Changing a nanobody against a Pichiaceae ubiquitin-like domain-containing protein

Target sequence: MVEITIRSLTGRSIPVEIDLQQRVSDLKEVVEVKEGIPPAQQRFLFTGRQLDDDKTLAECGVANGSDLHLVLSLRGGML

Starting nanobody (both chains numbered sequentially): QVQLQESGGGLVQPGGSLRLSCAASGTDSSILFMGWYRQAPGKERELVASISTYDRINYAESVEGRFTISRDNVKNTLYLQMNSLKPEDTAMYYCRDLITESWGQGTQVTVSS

Folding the sequences together gives this model.
């Protein structure tokens, strides 16, 4: 269990407690419930990389105290 | 605030089965993203299983194939069916609401001959 910070486009900081064995897609669901943003519109940037949905947070190199930047999809992210 | 209460723990022989329940109540009692955790003596609390808002399920490698997480949205209850129990499954088991970050009180599971 670690705490991470989601930095939104509006400059807001959203603290989230999560297990690093959970996936980026799980994080997007937590953010959806907290912020009302559909997962398909969420893009997370960490260490200069966009994170893939199927990767665990650990596989992405996320650790306790990590900052992730949330960027909204310009294309709507609909499928 | 959600309030979580676990039940169903107990003493069981190796190879046995138990079913844990976690009843959710309170002003925000929706069970949208839930998890089961366990803590053995002298160890850190670890994730056992989770079920997401859209029913995506994750299991710890040590329990996959033996444990089944499920939920009943009518009863606001989370379950953990634990089969083929081993002594290393002995721990205090907690449910958690991953949205509100709330914890239950825990229920003890002891697997010994």
């Amino acid at each position: 269990m670690v705490e991470i910070t989601i930095r939104s486009l509006t400059g807001r900081s959203i603290p989230v407690e999560i297990d690093l064995q959970q996936r980026v897609s799980d994080l997007k669901e937590v953010v959806e419930v907290k912020e009302g943003i559909p997962p398909a519109q969420q893009r997370f940037l960490f260490t200069g990389r966009q994170l893939d949905d199927d990767k665990t947070l650990a596989e992405c190199g996320v650790a306790n105290g990590s900052d992730l930047h949330l960027v909204l999809s310009l294309r709507g992210g609909m499928l | 605030q959600v309030q979580l209460q676990e039940s169903g723990g107990g003493l069981v022989q190796p190879g046995g089965s138990l079913r844990l329940s976690c009843a959710a109540s309170g002003t925000d009692s929706s069970i949208l993203f839930m998890g089961w955790y366990r803590q053995a003596p002298g160890k850190e609390r670890e994730l056992v299983a989770s079920i997401s808002t859209y029913d995506r399920i994750n299991y710890a490698e040590s329990v996959e194939g033996r444990f089944t997480i499920s939920r009943d949205n009518v009863k606001n209850t989370l379950y953990l069916q634990m089969n083929s129990l081993k002594p290393e499954d002995t721990a205090m088991y907690y449910c958690r609401d991953l949205i509100t970050e709330s914890w239950g009180q825990g229920t003890q599971v002891t697997v010994s001959s």

All structures and binding effects described here are predicted by computation, and none has been measured.

The first mutant, T53I in CDR2, scores above the starting design. The backbone hydrogen bond to target E29 survives, and isoleucine adds side-chain packing against that helix residue. In CDR3, I99 also gains a backbone hydrogen bond with target K34. Isoleucine branches like threonine but is larger and nonpolar, so it plausibly covers the glutamate's carbon stem better. This mutant becomes the incumbent.

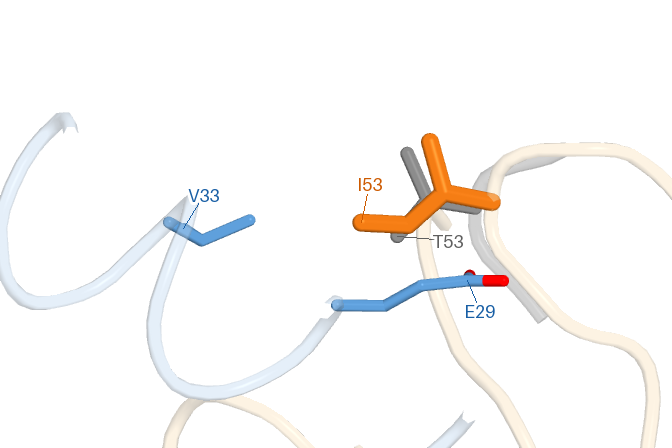
T53I beside target E29 and V33, with the old side chain in gray, the new one in orange and target residues in blue. These views use one predicted model apiece and draw its polar contacts as dashes; the text counts only contacts that most of the models share.

Y54N+R96K, in CDR2 and CDR3, comes out far behind in the prediction, with no reliable placement on the target. In the incumbent, Y54 lies against target E29 and hydrogen-bonds to E32, while R96 rests on target M1 and forms a salt bridge with E17. Asparagine gives up the ring's surface and reach, and lysine keeps the charge but lacks arginine's broad hydrogen-bonding tip. Either loss could be responsible.

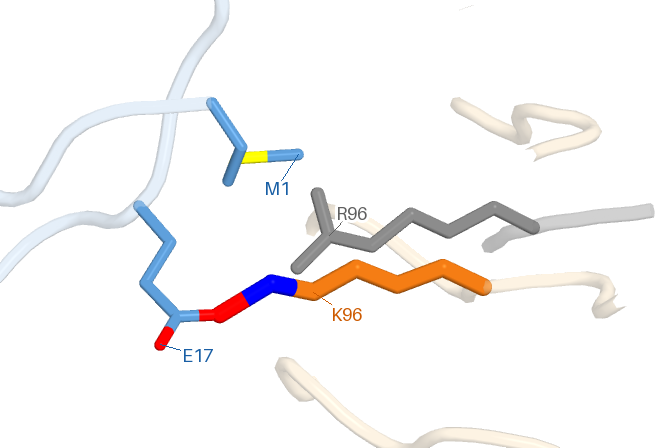
R96K with target M1 and E17.

S52N in CDR2 is a much poorer predicted binder than the incumbent. Serine donates a hydrogen bond to target E29, whereas the asparagine mutant cannot be positioned with confidence. The larger amide may not fit the local geometry as this loop stands.

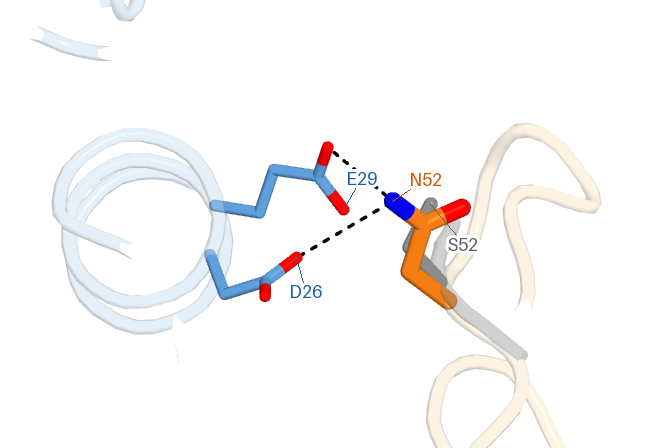
S52N with target D26 and E29.

With R56L, also in CDR2, predicted binding is far weaker, and no convincing complex emerges. R56 hydrogen-bonds to target S25 and forms salt bridges with D26 and E29. Leucine can do neither, and a greasy side chain is probably a poor partner for this acidic stretch of helix.

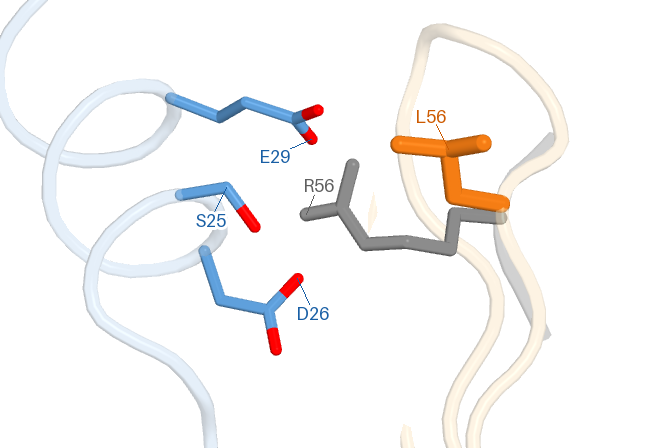
R56L with target S25, D26 and E29.

L32K+E101K scores above the incumbent and replaces it. In CDR1, L32 leans on target V33, but the lysine finds no lasting partner. In CDR3, E101 touches target E17 and hydrogen-bonds to its backbone, at the price of bringing like charges together. K101 loses that bond and the repulsion, and lies against target M1 and E17.

Elsewhere, L47 picks up packing and a backbone hydrogen bond with target Q21, and Y54 settles against E32. Y37 leaves target M1, and S50 and N58 lose their hydrogen bonds to target Q22 and D26. Extra positive charge may suit this acidic surface, but the gain cannot be assigned to either change.

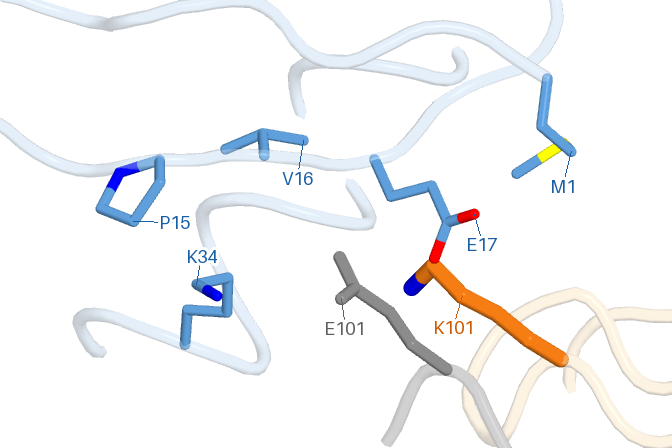
E101K with target M1, P15, V16, E17 and K34.

S52N, made now on the incumbent carrying K32 and K101, is again computed to be strongly unfavorable. Where serine holds target E29 by a hydrogen bond, asparagine leaves the binding mode unresolved. The lysines outside CDR2 do not rescue it.

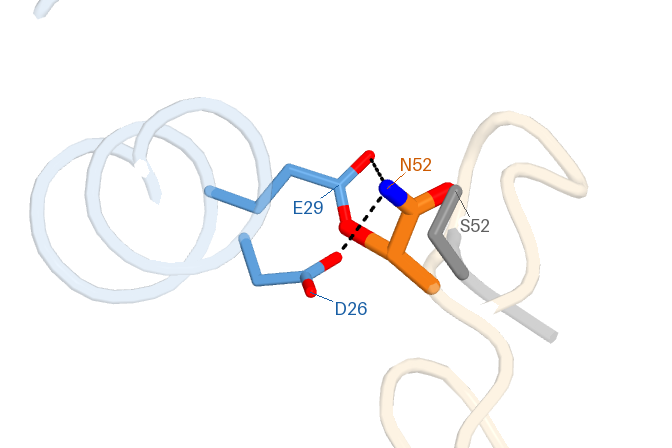
S52N alongside target D26 and E29.

S52T scores far below the incumbent. Threonine keeps the hydrogen bond to target E29 and presses against both D26 and E29. Framework L47 shifts from target Q21 to D19, and F33 reaches Q22. Y54 gains a backbone hydrogen bond with target E29 but loses touch with P39. The extra methyl may nudge the nanobody out of its preferred seat, though these exchanges do not clearly explain so large a drop.

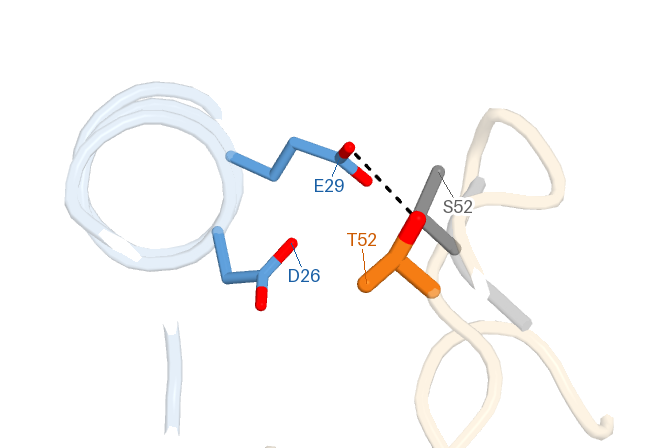
S52T with target D26 and E29.

F33R in CDR1 also comes out far behind in the prediction. The phenylalanine ring rests across target D26, E29 and V30. Arginine trades that packing for salt bridges with D26 and E29 and a hydrogen bond to Q22, while Y54 slips off target P39. Charge complementarity seems insufficient here: the salt bridges probably cannot repay the loss of a flat, nonpolar surface against the helix.

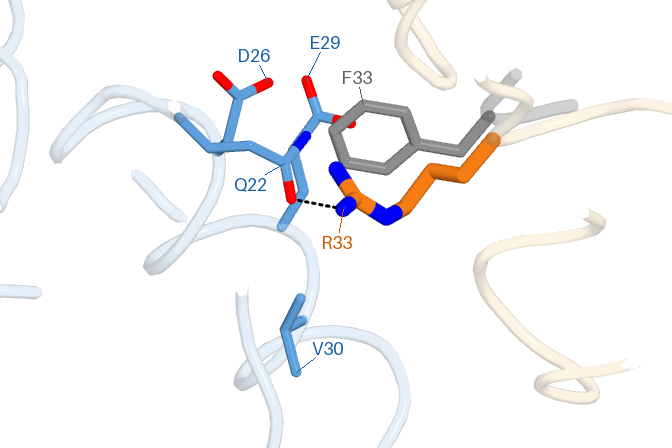
F33R with target Q22, D26, E29 and V30.

Predicted binding is weaker with I53N. The backbone hydrogen bond to target E29 remains, but the side-chain packing disappears, and K101 loses contact with target M1. This mirrors T53I and supports the idea that the side chain at 53 contributes through nonpolar contact.

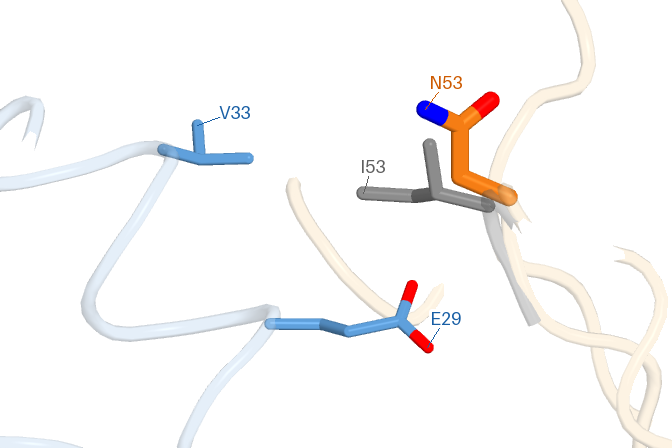
I53N with target E29 and V33.

D28S+S52N+Y54R is a better predicted binder and becomes the incumbent. Position 28 in CDR1 has no persistent contact with either side chain, although serine removes a negative charge. N52 gives up serine's hydrogen bond to target E29, lies against that residue instead and hydrogen-bonds to D26. R54 stays against target E29 and P39, adds a backbone hydrogen bond with E29, and replaces tyrosine's hydrogen bond to E32 with salt bridges to both glutamates. Nearby, F33 moves from target E29 toward Q22, L47 moves from Q21 to D19, and Y37 regains M1.

The asparagine that was so costly alone is therefore accommodated in this company. Arginine's pairing with the glutamates may seat the loop differently, or simply outweigh a penalty at 52, but the individual contributions are not separated.

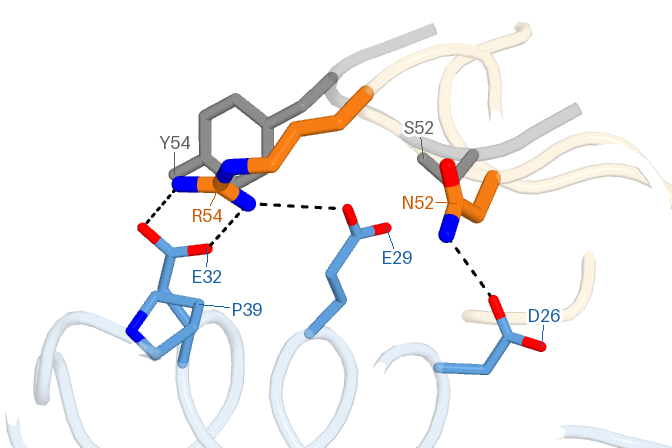
Y54R and S52N with target D26, E29, E32 and P39.

N52S+I53R+N58H, all in CDR2, scores far below the incumbent. S52 hydrogen-bonds to target E29 in place of D26. R53 keeps the backbone bond, but swaps packing against target E29 for contact with V33 and a salt bridge to E32. H58 retains asparagine's interactions with target R23 and loses its hydrogen bond to D26. Although R56 gains a salt bridge to target E29, F33 comes away from Q22 and V30, and Y37 from M1. That lost packing may matter more than the new charge pairs, with no single change clearly responsible.

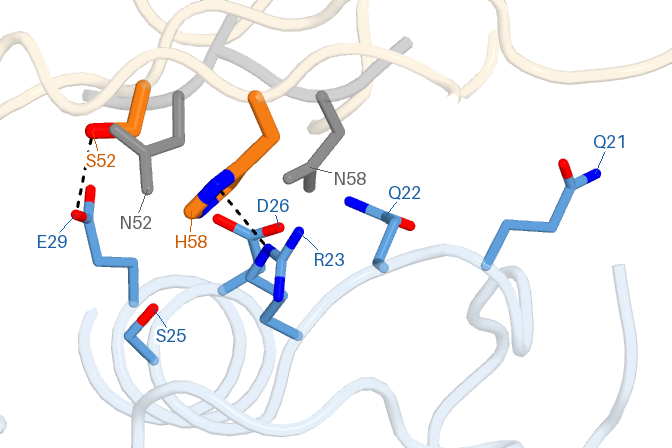
N58H and N52S with target Q21, Q22, R23, S25, D26 and E29.

K101E, which restores the starting residue, comes out ahead in the prediction and is carried forward. In this setting both side chains touch target E17 and hydrogen-bond to its backbone, and glutamate brings back the like-charge pairing. Around it, W103 gains contact with target M1, I99 with V30, and N52 adds a hydrogen bond to E29. L47 loses contact with target Q22, and R54 its packing against E29 and P39.

Local charge alone would suggest the opposite outcome, so better seating of neighboring residues may be the cause. The result also cautions against crediting K101 for the earlier gain of L32K+E101K, although CDR2 has changed since then.

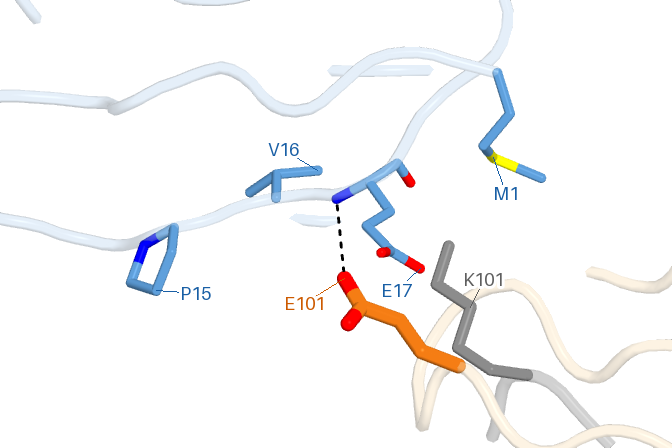
K101E with target M1, P15, V16 and E17.

I53F is computed to be strongly unfavorable. The ring keeps isoleucine's contacts with target E29 and extends to V33, but neighboring R54 loses its backbone hydrogen bond with E29. The added bulk may lever the loop away from the helix, which suggests that size matters at 53 as well as nonpolar character.

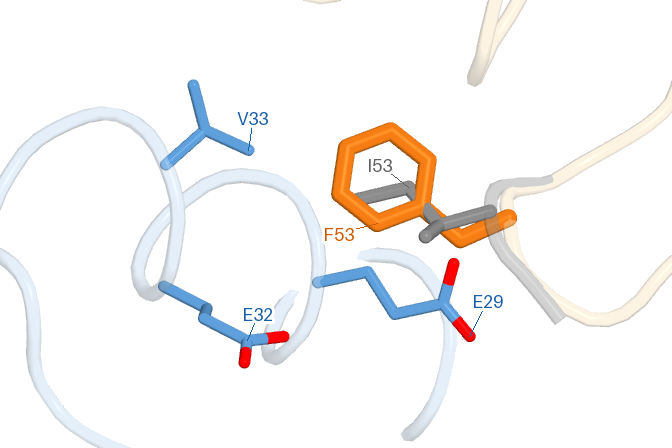
I53F with target E29, E32 and V33.

F33W is a far poorer predicted binder. In the incumbent, F33 fits against target D26 and V30, while the tryptophan mutant has no dependable bound arrangement. The side chain is still aromatic, so the likely difficulty is that the indole is too large for the space.

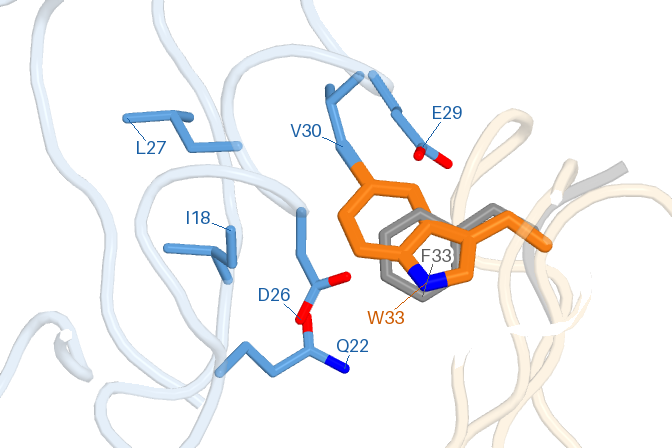
F33W with target I18, Q22, D26, L27, E29 and V30.

With F33S, predicted binding is again much weaker, and the nanobody's position on the target is uncertain. Serine is too short to replace the ring against target D26 and V30 and would probably leave a gap. Taken with arginine and tryptophan, this points to a need for both the size and the nonpolar face of phenylalanine.

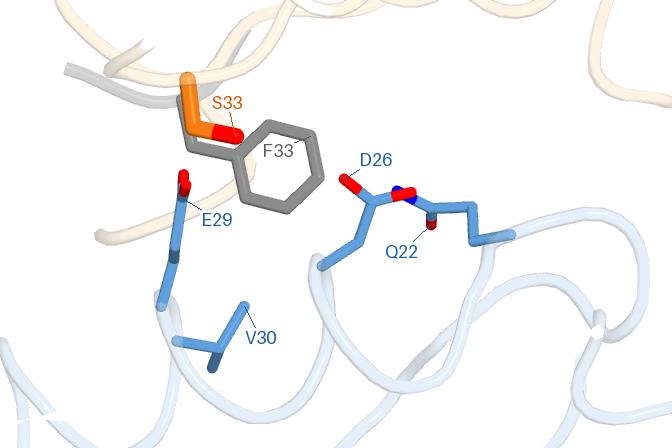
F33S with target Q22, D26, E29 and V30.

N52S+I53S+I99F falls far behind the incumbent in the prediction. S52 keeps only the hydrogen bond to target E29, losing the packing and the bond to D26. S53 keeps its backbone bond to E29 and replaces packing with a side-chain hydrogen bond. In CDR3, F99 covers target V30 and V33 as isoleucine does, and also reaches E29. F33 gains contact with target E29 and R56 a salt bridge to D26, but R54 loses its backbone bond with E29, and E101 its packing against E17. A small polar residue at 53 is a plausible liability given I53N, though the other changes may share the cost.

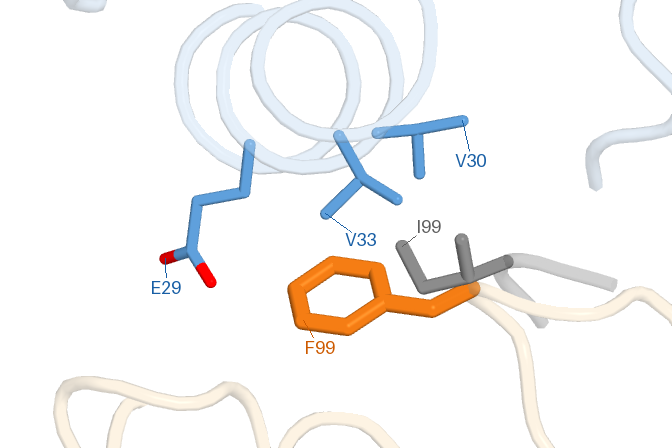
I99F with target E29, V30 and V33.

N58H scores about level with the incumbent, which is retained. By now N58 only grazes target Q21 and Q22, and histidine only grazes Q21, so there is little to gain or lose. This hints that the changes at 52 and 53 caused the drop in N52S+I53R+N58H, although position 58 was more engaged in that background.

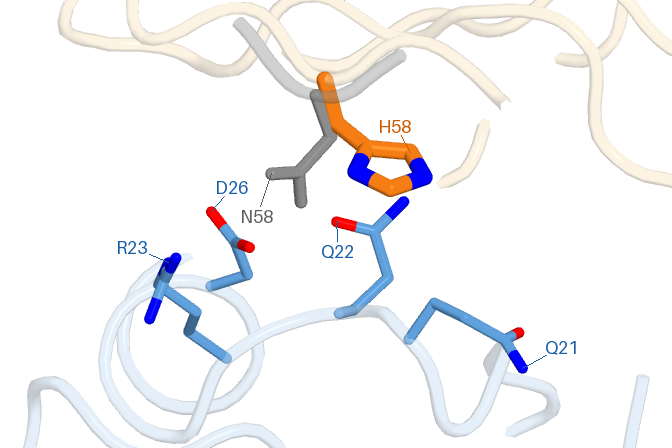
N58H with target Q21, Q22, R23 and D26.

F33H+I53N+L98M scores far below the incumbent and yields no trustworthy complex. Histidine puts a smaller, more polar ring where F33 meets target D26 and V30. Asparagine removes the nonpolar side chain that lies against target E29, a change already unfavorable alone. L98 in CDR3 has only glancing contact with target D19, Q22 and V30, so methionine is the least obvious suspect, though it is not tested separately.

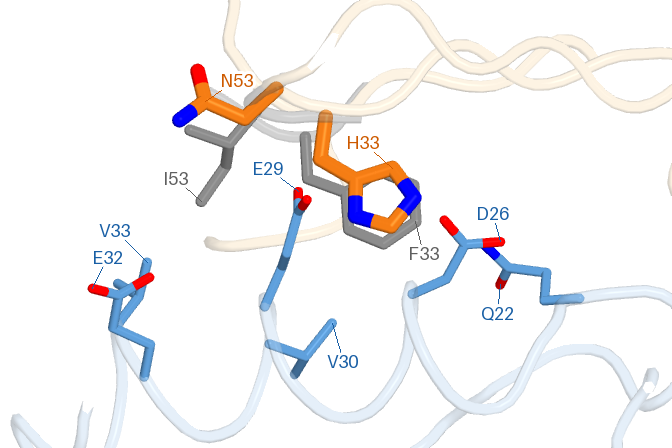
F33H and I53N with target Q22, D26, E29, V30, E32 and V33.

The best design overall is the incumbent left by K101E, which differs from the start by D28S+L32K+S52N+T53I+Y54R. Its predicted binding is far stronger than the starting nanobody's, and its modelled interface is of moderate confidence.

Final sequence: QVQLQESGGGLVQPGGSLRLSCAASGTSSSIKFMGWYRQAPGKERELVASINIRDRINYAESVEGRFTISRDNVKNTLYLQMNSLKPEDTAMYYCRDLITESWGQGTQVTVSS

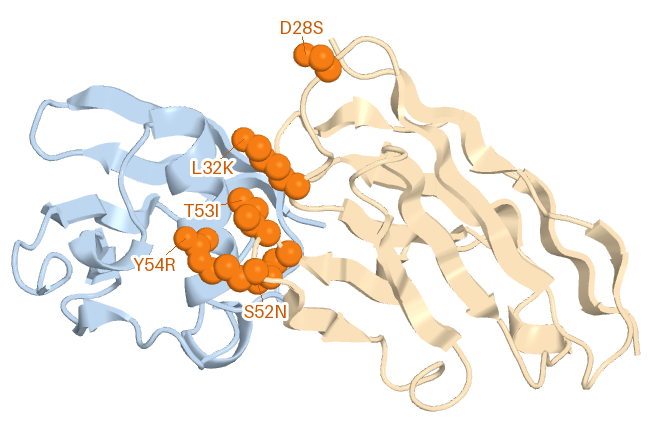
The whole final complex, with the target in pale blue, the nanobody in pale orange and side chains that differ from the start as orange spheres.

The predictions favor a binder that combines closely sized nonpolar side chains with polar partners for the target's acidic helix. Phenylalanine at 33 covers target D26 and V30, and isoleucine at 53 lies against E29, with each preferred over every alternative tried. I99 covers target V30 and V33. The backbones at 53 and 54 hydrogen-bond with target E29, N52 bonds to D26 and E29, and R54 pairs with E29 and E32. Asparagine at 52 is favored only in combination with S28 and R54. R56 is worth keeping given the cost of leucine, although it is not among the main contacts of the final model.

Beside the helix, the modelled interface relies on framework Y37, L47 and W103 against target M1, D19 and Q21, with hydrogen bonds from Y37 to D19 and from S50 to Q22. R96 supplies a positive partner for target E17, and glutamate is preferred to lysine at 101 despite its charge. Position 58 tolerates histidine. The predictions argue against larger, smaller or charged replacements at 33, aromatic or small polar side chains at 53, and enlarging serine 52 on its own. Above all, they disfavor gaining salt bridges at the expense of packing against the helix.